# Side-chain swaps in an antibody Fv modelled against a DUF5615 protein

The target was a DUF5615 domain-containing protein, possibly represented here by a single domain.

Target sequence: MKVKFLVDECTGKRLSNLLNVAGYDTIFVGDWKPSAPDDEVLDKANIEGRVLITDDKDFGELVFRLEKPSSGVILIRTSTTNSAIRMHLLETLLKSTNVYKKFIVLKDKVFKIRDA

The site combined a helical stretch bearing charged and hydrophobic side chains with neighbouring strands and loops. The binder was an antibody Fv, numbered sequentially along each chain.

Starting Fv: VH: QVQLVQSGAEVKKPGSSVKVSCKASGGTSNDLDISWVRQAPGQGLEWMGRITEFIDSENYAQKFQGRVTITADESTSTAYMELSSLRSEDTAVYYCASDDYSKKIRYGDLDIWGQGTMVTVSS VL: DIQMTQSPSSLSASVGDRVTITCRASQGISSYLAWYQQKPGKAPKLLIYDASSLLTGVPSRFSGSGSGTDFTFTISSLQPEDIATYYCQQGGSISITFGGGTKVEIK

The predicted pose of the binder on its target:
Amino acid sequence: MKVKFLVDECTGKRLSNLLNVAGYDTIFVGDWKPSAPDDEVLDKANIEGRVLITDDKDFGELVFRLEKPSSGVILIRTSTTNSAIRMHLLETLLKSTNVYKKFIVLKDKVFKIRDA
Amino acid sequence: QVQLVQSGAEVKKPGSSVKVSCKASGGTSNDLDISWVRQAPGQGLEWMGRITEFIDSENYAQKFQGRVTITADESTSTAYMELSSLRSEDTAVYYCASDDYSKKIRYGDLDIWGQGTMVTVSS
Amino acid sequence: DIQMTQSPSSLSASVGDRVTITCRASQGISSYLAWYQQKPGKAPKLLIYDASSLLTGVPSRFSGSGSGTDFTFTISSLQPEDIATYYCQQGGSISITFGGGTKVEIK
């Protein structure tokens, strides 16, 4: 089974659409519940076993400290917000790495990884 | 196993700046996760801010926003706290502290502490 | 920043007494609360994390409880070596906040 994702509202719908086209069951927070509180986003990801994707620095730090969701986190820290470039970086990561139950910081040329 | 060793005591004049260092040793972490906490004589603990290298993040307590800068040098495993525009009220012991991920300690828990650095601000 | 109200500010008790210290958060912090012990001239020492979890090596006479906004720290049988100031600390937000401290003395 391919990994499932929850894409944070600030990260953008276009990235979520690209993930779905690529065959990853992906929910965009903005479609599910616009302006959802952080705790509800975390609960959604945990309950449904989804890896959270966010590019929000403050939310990323909060979830890093809370060690949630247990399914894992990909924090995007690329220099660009271009969704096609980010999707390419994500696909490269996914081909080489099991992202489930990991905390990953995805950068332009490298990524960092810890257990979630 | 991780140890935090801080730079020595400093005496400063009002209006100047101080930069305190905190060297981490004995750990296997490549990324520093260091908070700075101060304590004025006879007073309680006051968190100033944190650097989290793993996620490239720095956060500061509202009270110190604009006066404190926290940095790190990965090559030397050393974090720094610089406090500018010093006042007599900034006289305190300054601690660096870290959470130890190997013990599954949660957000903001500070298990490892440096020995403290006394900074005295006097005219 | 989340405000932490800790009480009492000081207390005096006999060896063997049960000691209780409370902290109240200005908003919900789930179970993200820690307790520290600080002896004069020393750095603080973490005793309890996640509201109720004892750090390895901490004596079992120490305990913590609570969630949301109201938290309690207990020493079941006060010992002479427990003379210290105790602090709560919230970790429910990006900014950390400490309680004002409770100085514990032996009668």
């Amino acid at each position: 089974m391919k990994v499932k994702f929850l894409v944070d509202e600030c990260t953008g719908k276009r990235l979520s659409n690209l993930l779905n086209v690529a065959g990853y069951d992906t929910i965009f927070v903005g479609d599910w519940k616009p302006s959802a509180p952080d705790d509800e986003v975390l609960d959604k990801a945990n309950i449904e076993g989804r890896v959270l994707i966010t590019d929000d620095k403050d939310f990323g730090e909060l979830v890093f400290r809370l060690e949630k969701p247990s399914s894992g986190v990909i924090l995007i820290r690329t220099s660009t917000t271009n969704s096609a470039i980010r999707m390419h970086l994500l696909e490269t990561l996914l081909k080489s790495t099991n992202v489930y139950k990991k905390f990953i910081v995805l950068k332009d040329k490298v990524f960092k990884i810890r257990d979630a | 196993q991780v140890q935090l060793v801080q730079s020595g005591a400093e005496v400063k004049k009002p209006g100047s700046s101080v930069k305190v260092s905190c060297k981490a040793s004995g750990g296997t972490s490549n990324d520093l996760d260091i908070s700075w906490v101060r304590q004025a004589p006879g007073q309680g603990l006051e968190w100033m801010g944190r650097i989290t290298e793993f996620i490239d993040s720095e956060n500061y307590a509202q009270k110190f926003q604009g006066r404190v800068t926290i940095t790190a040098d990965e090559s030397t495993s050393t974090a720094y706290m610089e406090l500018s525009s010093l006042r007599s009220e900034d006289t305190a012991v300054y601690y660096c502290a870290s959470d130890d991920y190997s013990k599954k300690i949660r957000y903001g828990d500070l298990d490892i502490w440096g020995q403290g650095t006394m900074v005295t601000v006097s005219s | 920043d989340i405000q932490m109200t800790q009480s009492p500010s000081s207390l005096s008790a006999s060896v063997g007494d049960r000691v209780t210290i409370t902290c109240r958060a200005s908003q919900g912090i789930s179970s993200y609360l820690a307790w520290y012990q600080q002896k004069p001239g020393k750095a603080p020492k973490l005793l309890i994390y996640d509201a109720s979890s004892l750090l390895t090596g901490v004596p079992s006479r120490f305990s913590g409880s609570g969630s949301g906004t109201d938290f309690t720290f207990t020493i079941s049988s006060l010992q002479p070596e427990d003379i210290a100031t105790y602090y709560c600390q919230q970790g429910g937000s990006i900014s950390i906040t400490f309680g004002g401290g409770t100085k514990v003395e032996i009668k």

All structures, and all judgements of whether a swap helped or hurt binding, came from computation rather than measurement. Each mutant was built on the running best and compared with it, beginning with the starting Fv.

## The light-chain edge and the hydrophobic patch

The first mutant combined light-chain Y32P in CDR-L1 with G92D and S93E in CDR-L3, and its predicted binding was weaker. The tyrosine had rested against target L66 and hydrogen-bonded to K68, whereas proline made no lasting contact. Neither did the new acids, which replaced residues that had only grazed target L62. Loss of the tyrosine was a plausible cause, though it was not tested alone.

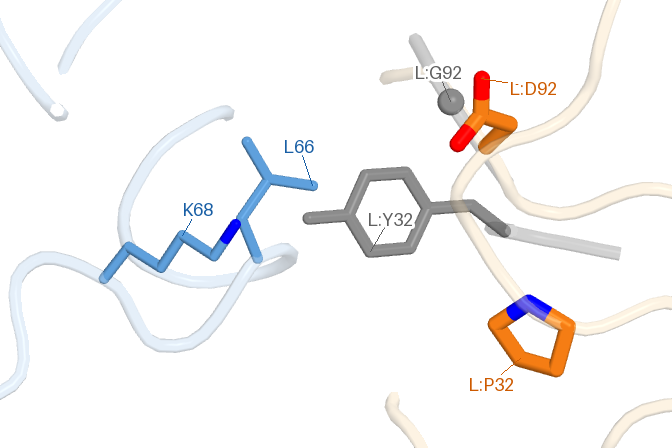
Light-chain Y32P and G92D with target L66 and K68, showing old side chains in gray, new ones in orange and target residues in blue. Here and below, any dashes link polar atoms that lie close in one sampled model; the text goes by what most predictions agree on, which may be fewer bonds.

Heavy-chain F54E in CDR-H2, together with light-chain S93F and I94R in CDR-L3, gave a far poorer predicted binder. Heavy-chain F54 had nestled among target F64, F103, V105, K112, I113 and R114, and light-chain I94 had touched target D58. The mutant could not be placed reliably, so its contacts were unknown. A charge in that largely hydrophobic patch would probably be costly, although the other swaps may have contributed.

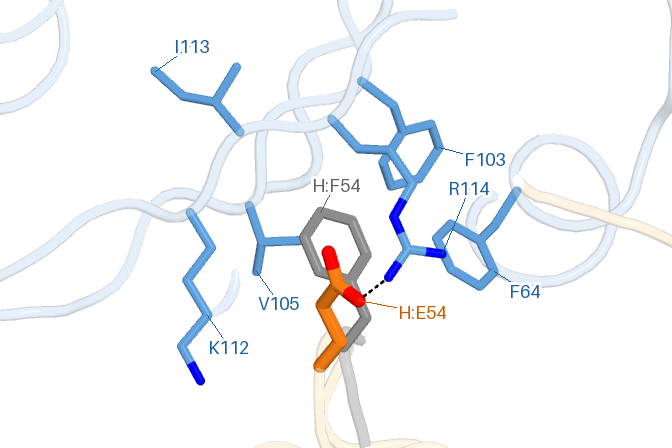
Heavy-chain F54E with target F64, F103, V105, K112, I113 and R114.

With heavy-chain Y101S in CDR-H3 and light-chain Y32F and I94T, predicted affinity was lower. Light-chain F32 still met target L66 but lacked the hydroxyl that had bonded to K68, while T94 stayed against target D58. Heavy-chain S101 gave up faint contacts with target F64, R65 and R114, and heavy-chain N59 lost its hydrogen bond to target E61. The missing polar contacts may have mattered most.

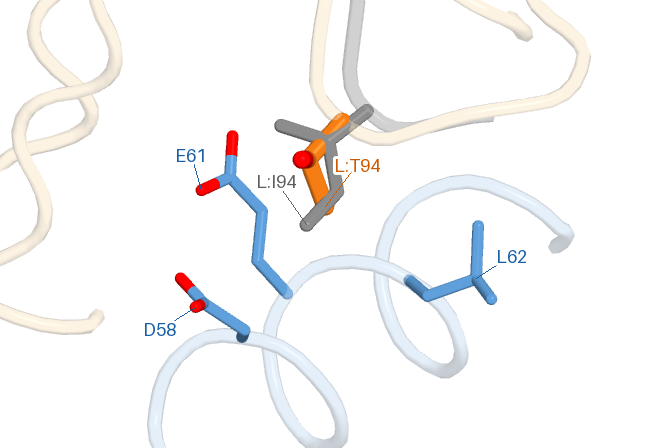
Light-chain I94T with target D58, E61 and L62.

The modelled interaction also got weaker with heavy-chain S29E and D31Y in CDR-H1 plus F54W. E29 found no steady partner, and Y31 merely leaned on target K112 where aspartate had formed a salt bridge. Tryptophan kept most of the phenylalanine's contacts but missed target I113, while heavy-chain T52 and I55 lost touch with target F64. Crowding by the larger ring and loss of the charge pair were both possible explanations.

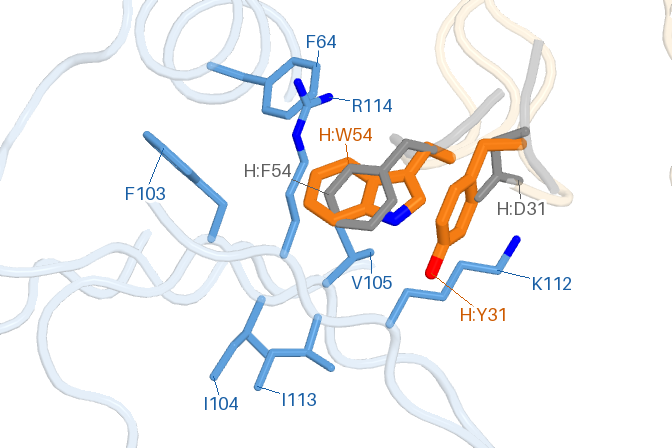
Heavy-chain F54W and D31Y with target F64, F103, I104, V105, K112, I113 and R114.

## The helix face around target E61 and R65

Heavy-chain R50K, a single swap in CDR-H2, lowered predicted affinity. Lysine preserved the salt bridge to target E61 and remained near the like charge of target R65, but it no longer lay against that side chain. Arginine's flat guanidinium group can stack on another arginine, which may explain why charge alone did not suffice.

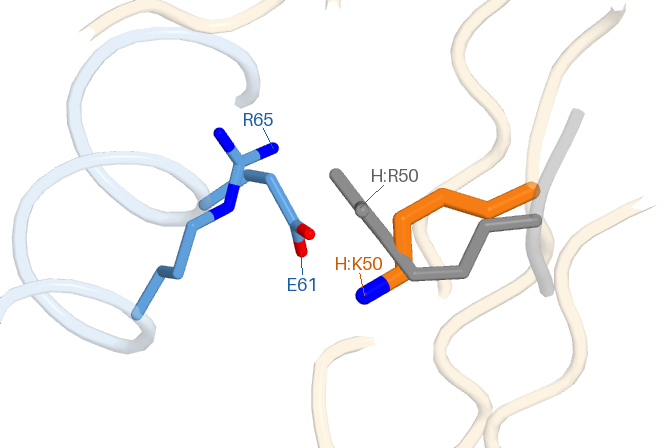
Heavy-chain R50K with target E61 and R65.

Heavy-chain T52W, in the same loop, raised predicted affinity and became the running best. Threonine had touched target F64 and hydrogen-bonded to R65. Tryptophan gave up that bond but covered both F64 and G60, where the absence of a side chain leaves room for a broad ring. The extra coverage apparently outweighed the contacts that heavy-chain I55 lost with target E61, F64 and F103.

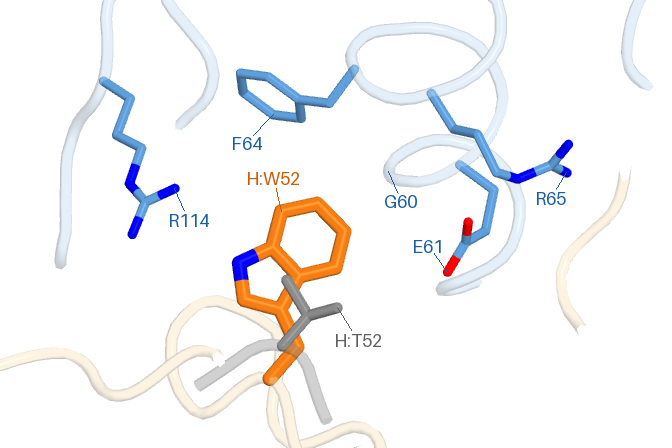
Heavy-chain T52W with target G60, E61, F64, R65 and R114.

Next came heavy-chain Y101R and G108D in CDR-H3 with light-chain S53T in CDR-L2. Predicted binding was stronger, and all three were carried forward. Where glycine had made no steady contact, D108 lay against target R65 and formed a salt bridge. Heavy-chain D33 and R50 also engaged that arginine, while light-chain Y32 let go of target L66. The other swapped positions had no lasting target contact before or after, making D108 the likeliest contributor, although it was not isolated.

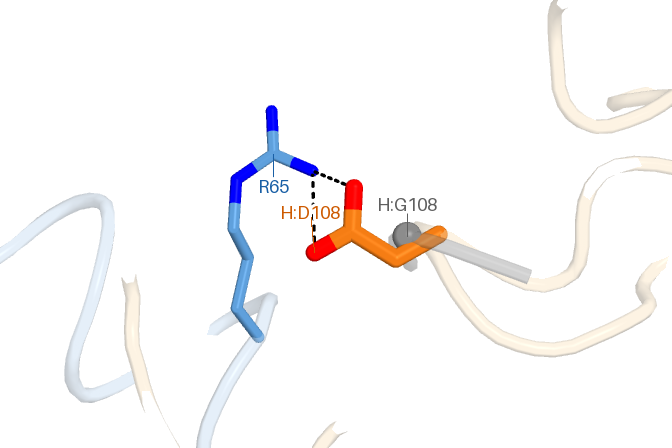
Heavy-chain G108D with target R65.

The mutant carrying heavy-chain W52T and F54I with light-chain I94L was less likely to bind, by the model. Threonine hydrogen-bonded to target E61 and R65 but left G60 uncovered, and isoleucine fell short of target F103 and V105. Light-chain L94 added contacts with target D58 and L62. The result suggested that these polar and peripheral gains could not replace the aromatic surfaces.

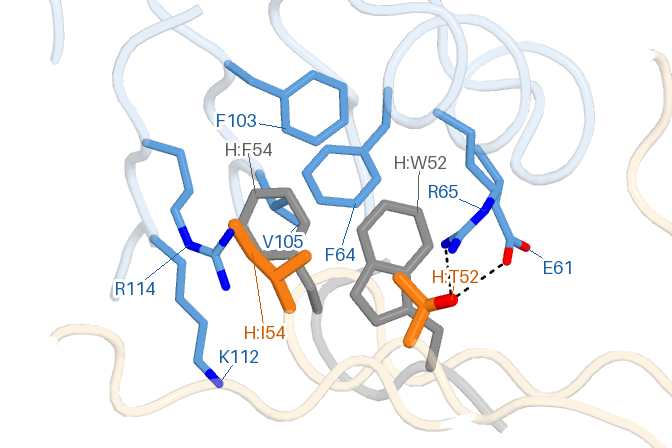
Heavy-chain F54I and W52T with target E61, F64, R65, F103, V105, K112 and R114.

## The charged rim

Predicted affinity fell with heavy-chain D56Y in CDR-H2. Aspartate had formed salt bridges with target R77 and K107, along with a backbone hydrogen bond to K57. Tyrosine only rested against K107, presumably a poor substitute for an acid between basic side chains.

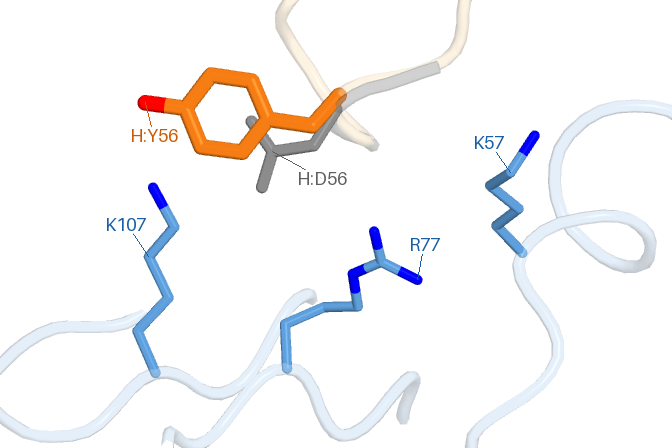
Heavy-chain D56Y with target K57, R77 and K107.

Heavy-chain R106K in CDR-H3 produced a poorer predicted binder. Lysine retained the hydrogen bond to the target R65 backbone and still touched target E67, but the salt bridge to E67 disappeared. Arginine's longer reach and forked tip probably let it serve both partners.

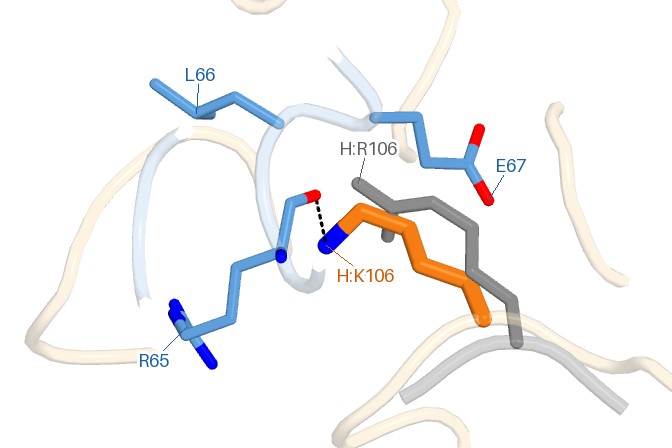
Heavy-chain R106K with target R65, L66 and E67.

After heavy-chain E53T in CDR-H2, the modelled interaction got stronger, and this mutant became the running best. Both residues bonded to target K112 through the backbone, so the side chain's own contacts did not explain the gain. Elsewhere, heavy-chain framework residue E74 formed a salt bridge with K112, and light-chain I94 reached target L66. Removing an acid from an already acidic region of the binder may have helped the loops settle.

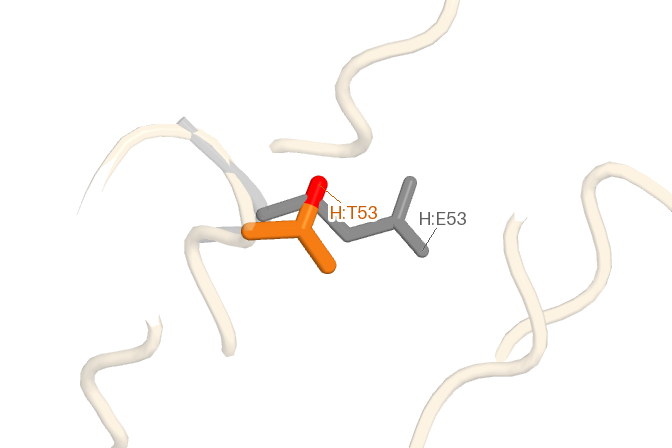
Heavy-chain E53T, with no target residue near enough to be drawn.

## The heavy-chain loops flanking the helix

Combining heavy-chain R50V in CDR-H2 with Y107E and D108S in CDR-H3 made predicted binding much weaker. Valine lost the salt bridge to target E61 and only brushed R65. E107 and S108 still touched target R65, but the tyrosine's contact with F64 and hydrogen bond to R114 were gone. So were the salt bridges from heavy-chain D108 and D33 to R65. The collapse of this network probably accounted for the drop, though no single swap could be blamed.

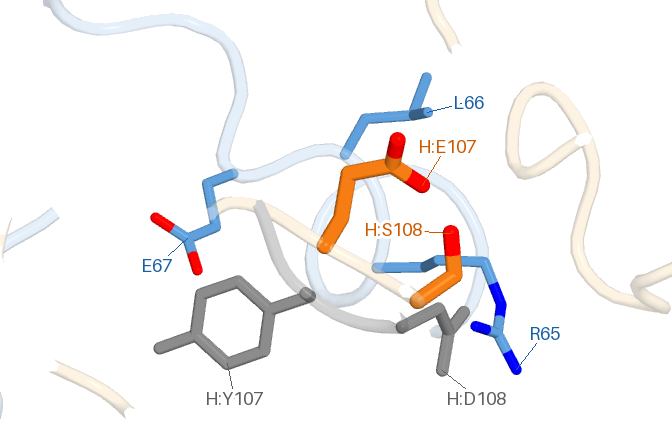
Heavy-chain Y107E and D108S with target R65, L66 and E67, the old binder superimposed on the new pose.

Heavy-chain T53D lowered predicted affinity sharply. The backbone bond to target K112 survived, but heavy-chain D33 switched its salt bridge from target R65 to R114, and heavy-chain R50 and W52 lost their close contact with R65. Both acids tried here thus fared worse than threonine, suggesting that a negative charge disturbed the neighbouring residues.

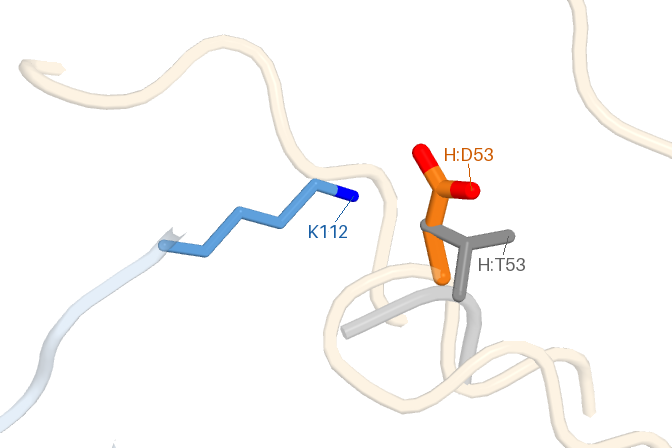
Heavy-chain T53D with target K112.

With heavy-chain N59F in CDR-H2, the Fv was far less likely to bind, by the model. Asparagine had hydrogen-bonded to target E61, whereas phenylalanine had no donor group and found no steady contact. Heavy-chain I55 also slipped off E61, and heavy-chain R106 lost its salt bridge to target E67, so the disruption seemed to spread beyond the swap.

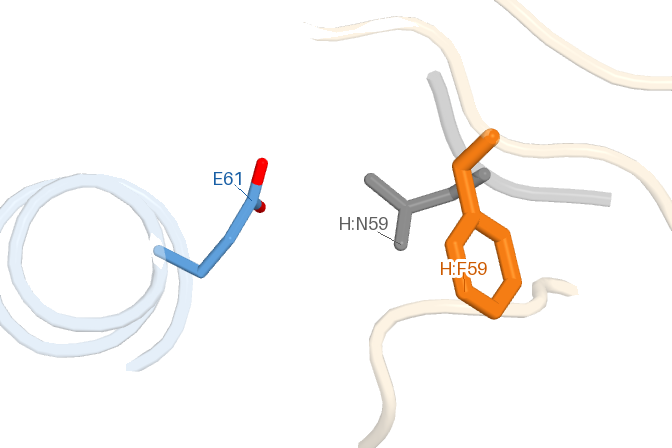
Heavy-chain N59F with target E61.

Heavy-chain D56L yielded a much poorer predicted binder. Leucine only skimmed target K57, R77 and K107, forfeiting the aspartate's salt bridges and backbone bond. As with tyrosine, an uncharged side chain appeared ill suited to this basic cluster.

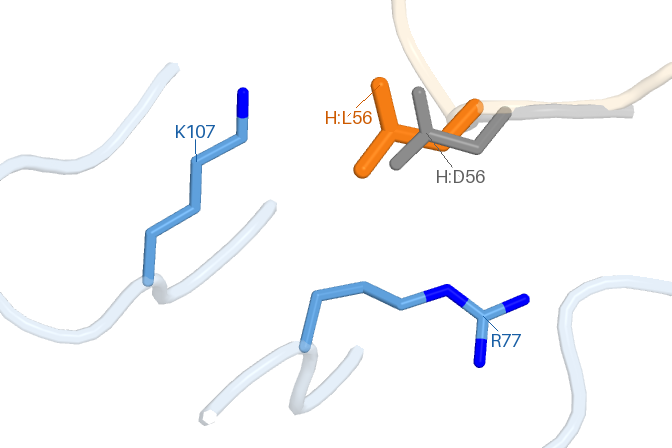
Heavy-chain D56L with target R77 and K107.

## The interface as a whole

The best design carried heavy-chain T52W, E53T, Y101R and G108D with light-chain S53T. Its predicted binding was much stronger than that of the starting Fv, and its interface was modelled with confidence.

Final Fv: VH: QVQLVQSGAEVKKPGSSVKVSCKASGGTSNDLDISWVRQAPGQGLEWMGRIWTFIDSENYAQKFQGRVTITADESTSTAYMELSSLRSEDTAVYYCASDDRSKKIRYDDLDIWGQGTMVTVSS VL: DIQMTQSPSSLSASVGDRVTITCRASQGISSYLAWYQQKPGKAPKLLIYDASTLLTGVPSRFSGSGSGTDFTFTISSLQPEDIATYYCQQGGSISITFGGGTKVEIK

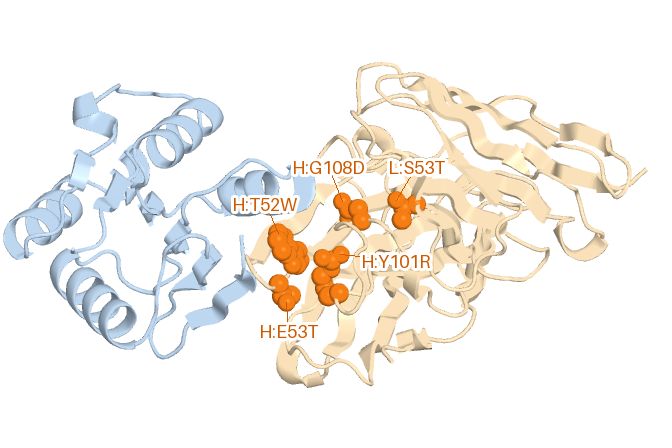
The whole final complex, with the target in pale blue, the binder in pale orange and side chains that differ from the start as orange spheres.

The predictions favored an aromatic core supplied by CDR-H2, with heavy-chain W52 across target G60 and F64 and heavy-chain F54 against target F64, F103 and V105. Around it they favored matched polar partners. Heavy-chain R50 and N59 held target E61, heavy-chain D33 and D108 paired with target R65, and heavy-chain Y107 linked target F64, R65 and R114. At the rim, the preferred residues were an acid at heavy-chain 56 for target R77 and K107, and arginine at heavy-chain 106 for target E67. Heavy-chain D31 and light-chain Y32 also seemed worth keeping, although they, like heavy-chain F54 and Y107, were changed only in combination.

The predictions argued against lysine in place of heavy-chain R50 or R106, hydrophobic replacements for heavy-chain D56 or N59, and an acid instead of threonine at heavy-chain 53. Overall, they favored rings on the target's exposed nonpolar surface and well-placed complementary groups on the charges around it.